# Side-chain swaps in a nanobody against tautomerase YrdN

This site on tautomerase YrdN, from Pseudomonadota, poses a mixed chemical problem. Its helices set leucines and a tyrosine among glutamates and lysines, while an adjoining loop presents charges, nonpolar side chains and exposed backbone. A binder must cover the nonpolar surface without stranding polar groups away from water.

Target sequence: MPLLHFHMLEGRTDTEIKTLLDAAHEAMLEAFEVPRGDRYQLVSEYKPSRMIVEDTGLGIPRTEKVVVVQMFSRPRGEEKTALFYKLLTEYLEKECGISSSDVMVSVVENEDAHWSFGLGRAQFLTGELGGK

Starting nanobody: EVQLVESGGGLVQPGGSLTLSCAASGSITRFSKMAWYRQAPGKKRELVAGIFRRGVTIYMDSVKGRFTISRDNAKNSVYLQMNSLRAEDTAVYYCAAYLGRYGEVTYYWGQGTLVTVSS

Predicted structure:
Amino acid sequence: MPLLHFHMLEGRTDTEIKTLLDAAHEAMLEAFEVPRGDRYQLVSEYKPSRMIVEDTGLGIPRTEKVVVVQMFSRPRGEEKTALFYKLLTEYLEKECGISSSDVMVSVVENEDAHWSFGLGRAQFLTGELGGK
Amino acid sequence: EVQLVESGGGLVQPGGSLTLSCAASGSITRFSKMAWYRQAPGKKRELVAGIFRRGVTIYMDSVKGRFTISRDNAKNSVYLQMNSLRAEDTAVYYCAAYLGRYGEVTYYWGQGTLVTVSS
């Protein structure tokens, strides 16, 4: 059940953001093989002085289309996570015109106890949700 | 409800080629992924190649450049073209399909086809 937080510069329309979120959701579903209803996405928009994304000398040119994706997830393994990077960048390029050079991803892994979907319960611990 | 039937396995010499086919009992356009897995004696089943609904393909490192996955939606079939075969490619090859629904995920598996690469 990944939670995705998309950080981007101001300027996209609601339609452009919806297209971006839909493409990212398909990439996440396909990489992690989860149900289509596992969808949790937040968007934050920044003025240029509030979002600084460089490249650590890797030679990765960024434009104003840059998107940083922060993902919180229970462990998915190295292979599925790499597949997510591949599908995400391909779908964002195809559907949104965002170059792979403008997509940065960082993953934070957590455990069953660190999720509450509401009602003051940890649904992975109560057995209301499967996955372990 | 969905059946996958592999064919095209057999005995082949090193350096040879073989084409595996996987026929589905229904439309394959609804699957998020179709893939070939293989299992050699005493080894765990491993992903060989996959094709996603939108046409993106993936390959394990040892087969890149030698194997090609493709599909024909009109024939409800997925293919694995295997070139430059090596002894280590000897295994039972399985076709698999992944279907993600709103609240559940289902995998379908074929029965497998044997590929033997021997001098």
């Amino acid at each position: 059940m990944p939670l995705l937080h998309f950080h981007m510069l101001e300027g996209r329309t609601d339609t452009e953001i919806k297209t971006l979120l839909d493409a990212a959701h398909e990439a996440m579903l396909e990489a992690f093989e989860v149900p289509r209803g596992d969808r949790y996405q937040l968007v934050s928009e920044y003025k240029p002085s509030r979002m600084i994304v460089e490249d650590t000398g890797l030679g990765i040119p960024r434009t104003e289309k840059v998107v940083v994706v922060q993902m919180f997830s229970r462990p998915r393994g190295e292979e599925k996570t790499a597949l997510f990077y591949k599908l995400l960048t391909e779908y964002l390029e195809k559907e949104c015109g965002i170059s792979s050079s403008d997509v940065m991803v960082s993953v934070v892994e957590n455990e069953d106890a660190h999720w509450s979907f509401g009602l003051g319960r940890a649904q992975f611990l109560t057995g209301e949700l499967g996955g372990k | 409800e969905v059946q996958l039937v592999e064919s095209g396995g057999g005995l082949v010499q090193p350096g040879g080629s073989l084409t595996l086919s996987c026929a589905a009992s229904g439309s394959i356009t609804r699957f998020s992924k179709m893939a070939w897995y293989r299992q050699a004696p005493g080894k765990k089943r491993e992903l060989v190649a996959g094709i996603f609904r939108r046409g993106v393909t993936i390959y394990m490192d040892s087969v890149k450049g030698r194997f090609t996955i493709s599909r024909d939606n009109a024939k409800n079939s997925v293919y694995l073209q295997m070139n430059s075969l090596r002894a280590e490619d000897t295994a039972v090859y399985y076709c698999a399909a992944y279907l993600g629904r709103y609240g559940e995920v289902t995998y379908y598996w074929g029965q497998g086809t044997l590929v033997t690469v021997s001098s």

Every structure and effect on binding described here comes from computation, not experiment. Numbering is sequential along each chain, with no antibody scheme, and residues belong to the binder unless assigned to the target.

At the start, CDR2 covers the helices through Phe52, Arg54, Val56 and Ile58. CDR3 meets the target loop through Tyr98, Arg101, Tyr102, Val105 and Tyr107, and Lys33 of CDR1 forms a salt bridge with target Glu33. This nanobody is the first lead, and each swap is made in the current lead.

## 1. Phe52Tyr

Engineered into the current lead, Phe52Tyr is predicted to loosen binding sharply. Phe52 in CDR2 rests against target Glu30, Leu83 and Leu87, whereas the tyrosine design cannot be placed reliably. The added hydroxyl may be a poor match for this partly nonpolar patch.

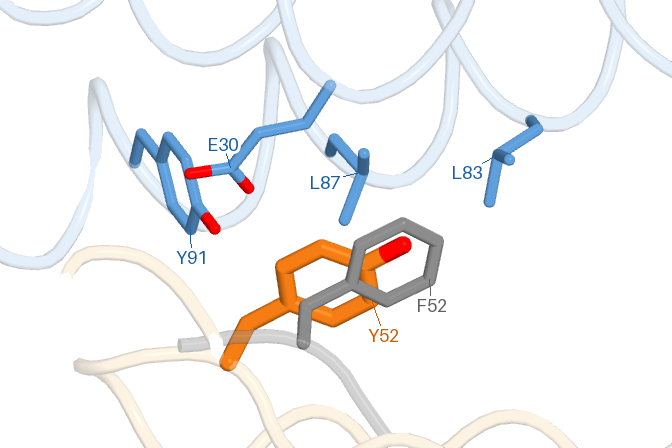
Phe52Tyr, with the old side chain gray, the new one orange, and target Glu30, Leu83, Leu87 and Tyr91 blue. The close-ups each come from a single predicted structure, whose polar contacts are dashed; the text follows the consensus of the predictions, so the two can differ.

## 2. Glu104Gly

After Glu104Gly, the binder is expected to hold the target more loosely than the current lead does. Glu104 in CDR3 only grazes target Pro35, and the new design has no dependable pose. So little contact does not explain the loss, although glycine may make CDR3 too flexible.

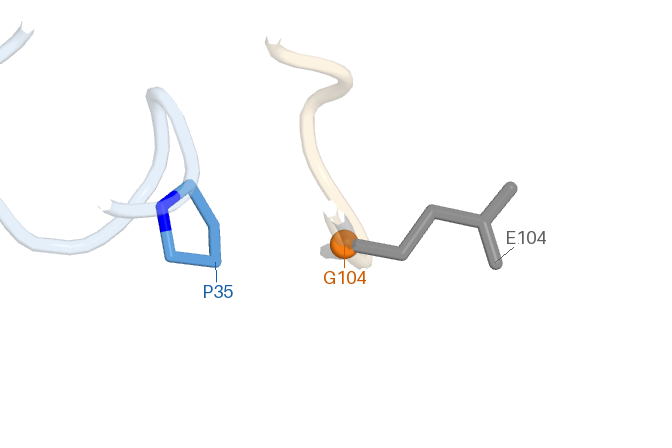
Glu104Gly beside target Pro35.

## 3. Arg53Tyr

The Arg53Tyr variant is modelled as a far weaker binder than the current lead. Arg53 in CDR2 lies near target Arg36, so removing its charge should ease repulsion, yet the tyrosine design's position on the target is uncertain. The contacts do not account for this result.

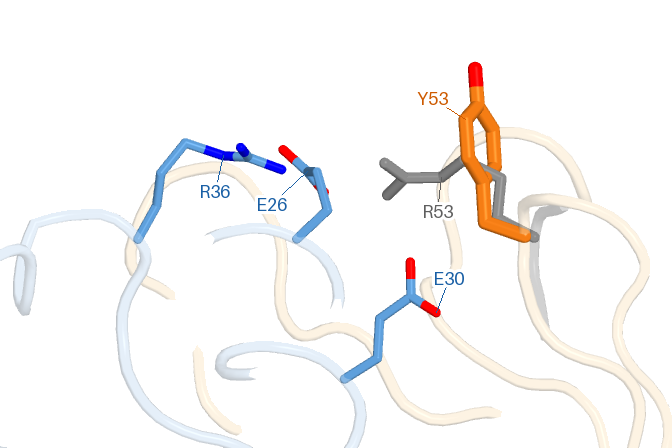
Arg53Tyr with target Glu26, Glu30 and Arg36.

## 4. Tyr98Arg

Introduced into the current lead, Tyr98Arg greatly weakens computed binding. Tyr98 in CDR3 lies against target Glu33 and hydrogen-bonds to the backbone of target Val34. No trustworthy pose emerges with arginine, which suggests that a nearby acid is not enough to make a positive charge welcome.

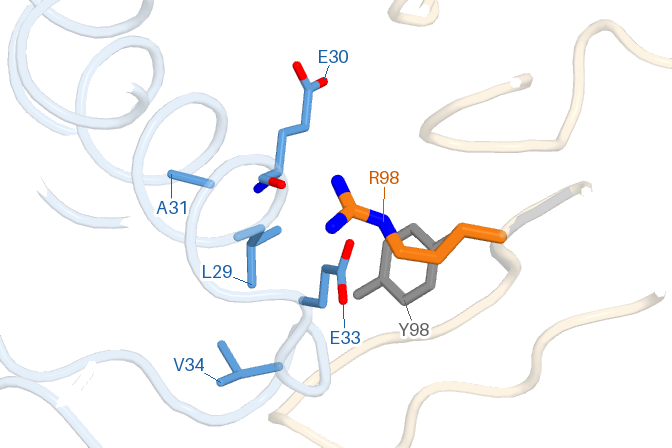
Tyr98Arg laid onto the earlier design's pose, with target Leu29, Glu30, Ala31, Glu33 and Val34.

## 5. Gly103Asp

After Gly103Asp, the binder is predicted to grip the target more tightly than the current lead does. Both glycine and aspartate at this CDR3 position merely brush target Pro35, leaving the gain unexplained by contacts. Aspartate may restrict the loop's motion. The swap is carried forward.

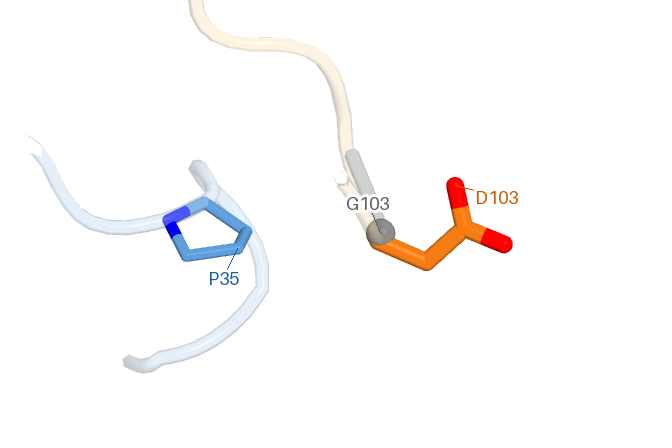
Gly103Asp beside target Pro35.

## 6. Tyr98Arg with Asp103 present

The Tyr98Arg variant of the new lead is computed to be a far weaker binder. Arginine contacts target Glu30 and Glu33, hydrogen-bonding to the backbone of the former and forming a salt bridge with the latter. However, tyrosine's bond to target Val34 disappears, Lys33 loses its salt bridge to target Glu33, and Ile58 leaves target Lys86. Arginine may be displacing an existing charge partner.

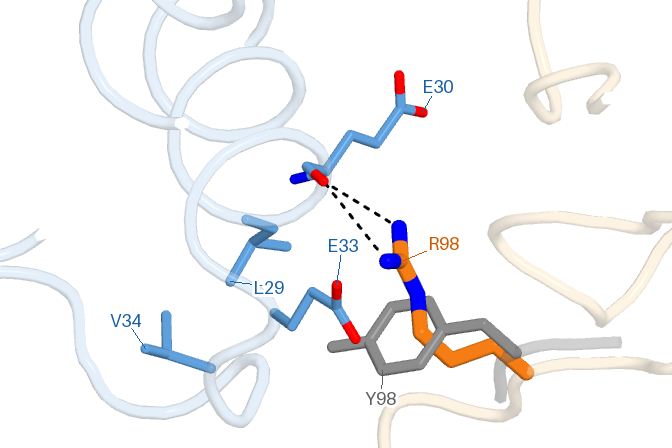
Tyr98Arg with target Leu29, Glu30, Glu33 and Val34.

## 7. Phe52Tyr with Asp103 present

Built into the current lead, Phe52Tyr loosens predicted binding. Tyrosine keeps phenylalanine's contacts with target Glu30, Leu83 and Leu87, but Ile58 no longer rests on target Lys86. The hydroxyl gains no hydrogen bond to the target, so it plausibly costs space or hydration without compensation.

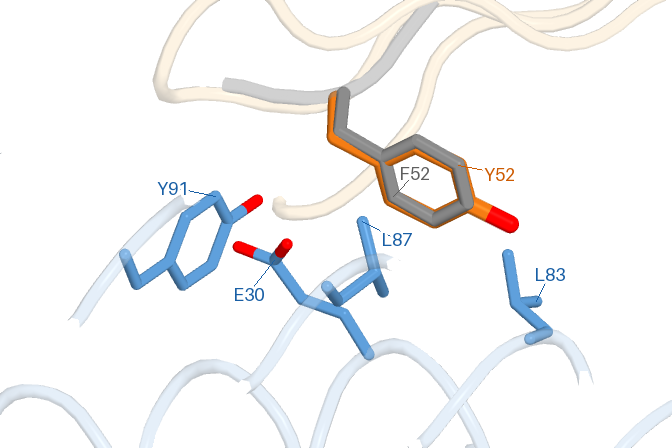
Phe52Tyr with target Glu30, Leu83, Leu87 and Tyr91.

## 8. Glu104Asp

After Glu104Asp, the modelled binder holds on about as tightly as the current lead. Either acid makes only marginal contact with target Pro35. Alongside the glycine result, this suggests that charge or backbone restraint matters more here than side-chain length. Glu104 stays.

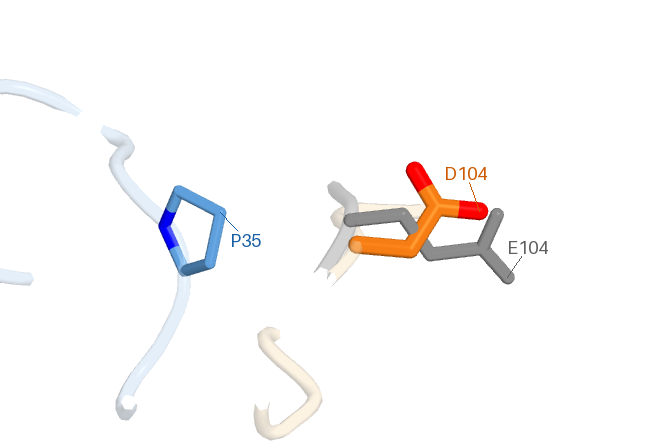
Glu104Asp beside target Pro35.

## 9. Gly100Trp

The Gly100Trp variant is predicted to be a weaker binder than the current lead. Gly100 in CDR3 scarcely reaches target Arg36. Tryptophan covers target Leu29, Glu30, Glu33 and Val34 and hydrogen-bonds to the backbone of target Leu29 and Val34, while its own backbone bonds to target Arg36.

Elsewhere, Val56 gains contact with target Lys86, but Tyr98 loses its hydrogen bond to target Val34. The bulky indole may crowd its neighbours enough to outweigh the added contacts.

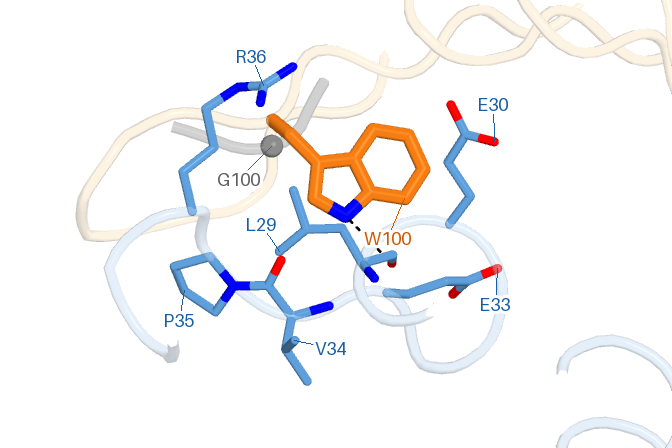
Gly100Trp with target Leu29, Glu30, Glu33, Val34, Pro35 and Arg36.

## 10. Tyr98Met

Engineered into the current lead, Tyr98Met tightens computed binding. Methionine still lies against target Glu33 but gives up the hydrogen bond to target Val34, which therefore appears dispensable. A flexible, uncharged chain may fit here more easily than a rigid ring or a charged arginine. Met98 joins Asp103 in the lead.

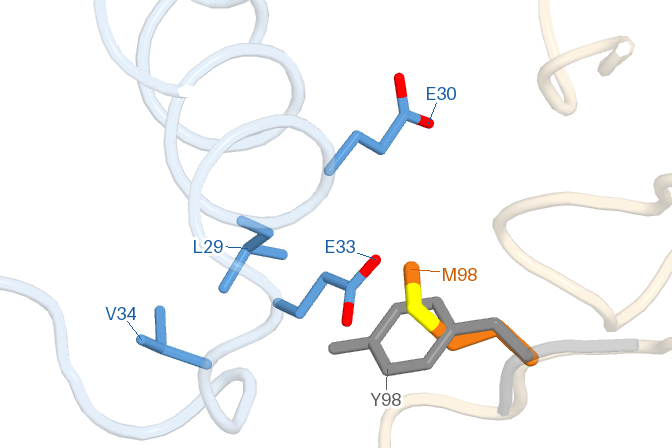
Tyr98Met with target Leu29, Glu30, Glu33 and Val34.

## 11. Tyr102Asp

After Tyr102Asp, the binder is expected to hold on more loosely than the current lead does. This CDR3 position keeps its main-chain hydrogen bond with target Gly37 but stops packing against that residue. Glycine leaves the target backbone exposed, and a broad ring probably covers it better than a short carboxylate.

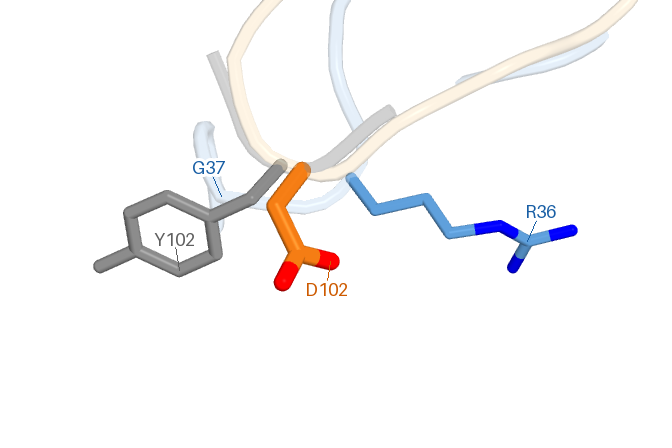
Tyr102Asp with target Arg36 and Gly37.

## 12. Gly100Ile

The Gly100Ile variant is modelled as a stronger binder than the current lead. In that lead, the Gly100 backbone hydrogen-bonds to target Arg36. Isoleucine trades this bond for packing against target Leu29, Pro35 and Arg36. A medium-sized nonpolar group seems to fill space that glycine leaves empty without tryptophan's bulk, although tryptophan was tested beside Tyr98 and isoleucine beside Met98. Ile100 is carried forward.

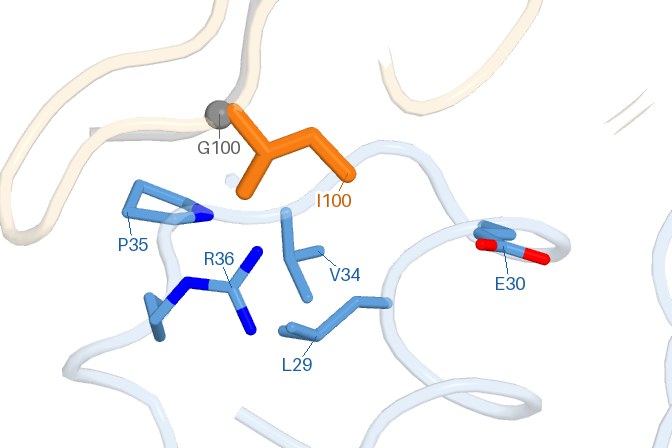
Gly100Ile with target Leu29, Glu30, Val34, Pro35 and Arg36.

## 13. Arg54Leu

Placed in the current lead, Arg54Leu roughly preserves predicted binding. In this lead, Arg54 of CDR2 rests against target Glu26 and Tyr91 and forms salt bridges with target Glu26 and Glu95. Leucine loses the bridges and packs against target Tyr91 and Glu95. The charge pairs may contribute little once the cost of shedding water is paid. Arg54 stays.

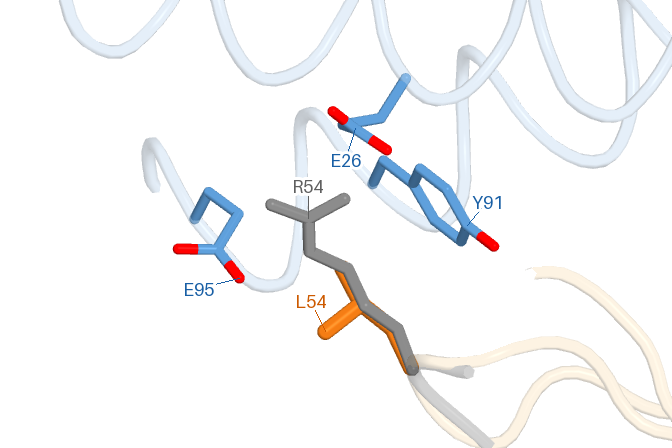
Arg54Leu with target Glu26, Tyr91 and Glu95.

## 14. Met98Arg

After Met98Arg, the computed hold on the target is far looser than the current lead's. Where methionine simply touches target Glu33, arginine adds a salt bridge to it, along with packing against target Glu30 and a hydrogen bond to that residue's backbone. No contacts are lost elsewhere this time, so competition with Lys33 cannot be the whole explanation. The cost of partly burying a positive charge would fit every Arg98 design.

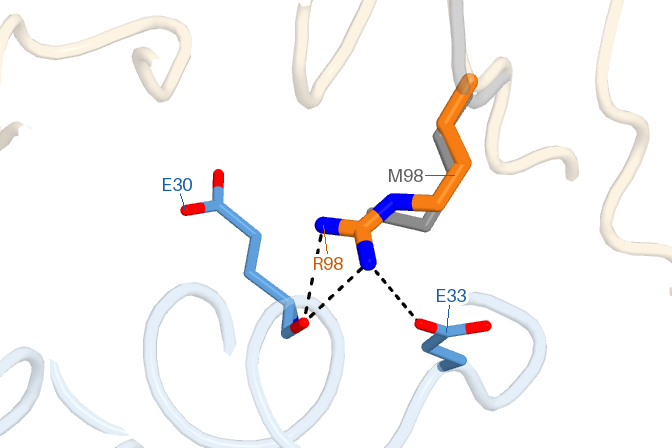
Met98Arg with target Glu30 and Glu33.

## 15. Tyr102Trp

The Tyr102Trp variant is essentially no different from the current lead in predicted binding. Tryptophan retains the packing and main-chain hydrogen bond with target Gly37 and extends both kinds of contact to target Arg36. Given the aspartate result, an aromatic face appears useful, with no clear benefit from enlarging it. Tyr102 stays.

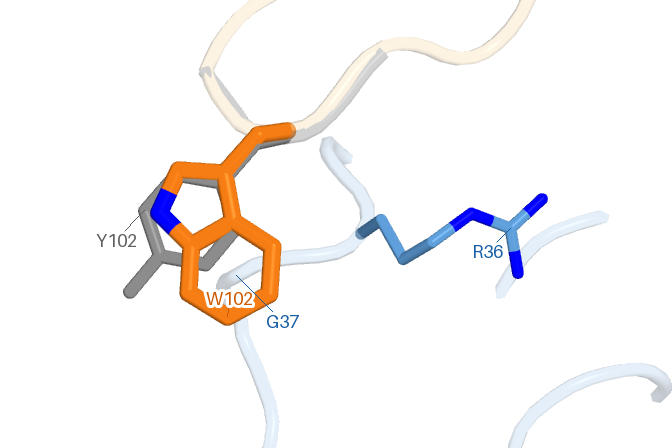
Tyr102Trp with target Arg36 and Gly37.

## 16. Val105Tyr

Introduced into the current lead, Val105Tyr loosens modelled binding. Val105 in CDR3 sits against target Val34 and Pro35, whereas tyrosine contacts target Glu33 instead. The ring is probably too large for the nonpolar spot that valine occupies.

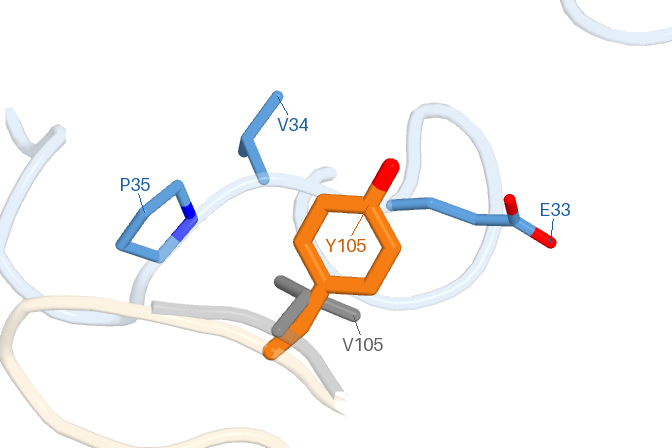
Val105Tyr with target Glu33, Val34 and Pro35.

## 17. Thr57Trp

After Thr57Trp, the binder is predicted to hold the target more loosely than the current lead does. Neither residue at this CDR2 position does more than skim target Lys86, so the contacts offer no explanation. Threonine may help shape the strand carrying Val56 and Ile58.

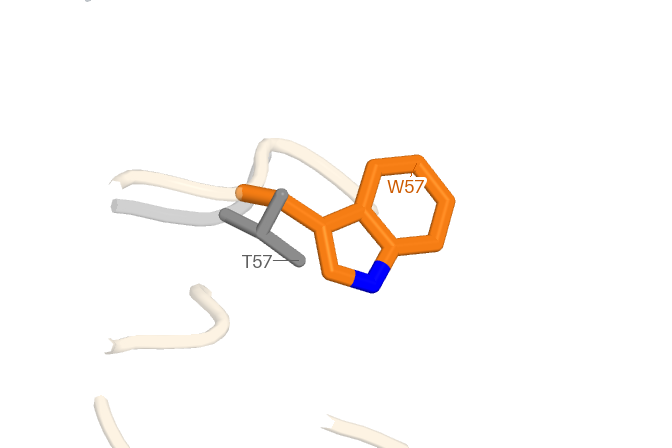
Thr57Trp, with no target residue close enough to be drawn.

## The final design

The best design combines Tyr98Met, Gly100Ile and Gly103Asp, all in CDR3. Its predicted binding is far stronger than that of the start, and its interface is modelled with confidence.

Final nanobody: EVQLVESGGGLVQPGGSLTLSCAASGSITRFSKMAWYRQAPGKKRELVAGIFRRGVTIYMDSVKGRFTISRDNAKNSVYLQMNSLRAEDTAVYYCAAMLIRYDEVTYYWGQGTLVTVSS

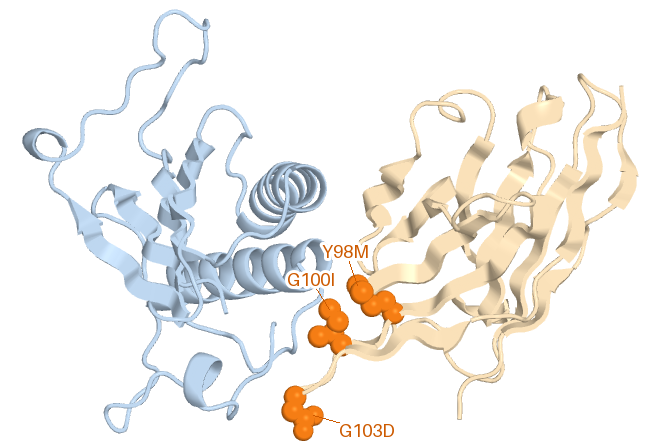
The whole final complex, with the target pale blue, the binder pale orange, and the side chains that differ from the start as orange spheres.

## What the target asks of a binder

On the helices, the predictions favor nonpolar cover from CDR2. Phe52 meets target Glu30, Leu83 and Leu87 and is preferred without a hydroxyl. Val56 and Ile58 extend this surface, although neither is varied here. Position 54 accepts either arginine or leucine against target Tyr91.

Along the target loop, they favor uncharged side chains of moderate size: Met98 against target Glu33, Ile100 against target Leu29, Pro35 and Arg36, and Val105 against target Val34 and Pro35. Position 102 does best with an aromatic ring over target Gly37. The final model also retains main-chain hydrogen bonds from Arg101 and Tyr102 to target Arg36 and Gly37, with Lys33 and Tyr107 as polar partners for target Glu33. At positions 103 and 104, acidic residues are favored over glycine despite minimal contact.

The predictions argue against arginine at 98, tryptophan at 57 or 100, tyrosine at 52, 53 or 105, and aspartate at 102. At this site, they tend to favor a side chain of suitable size and polarity over one that simply adds salt bridges or hydrogen bonds.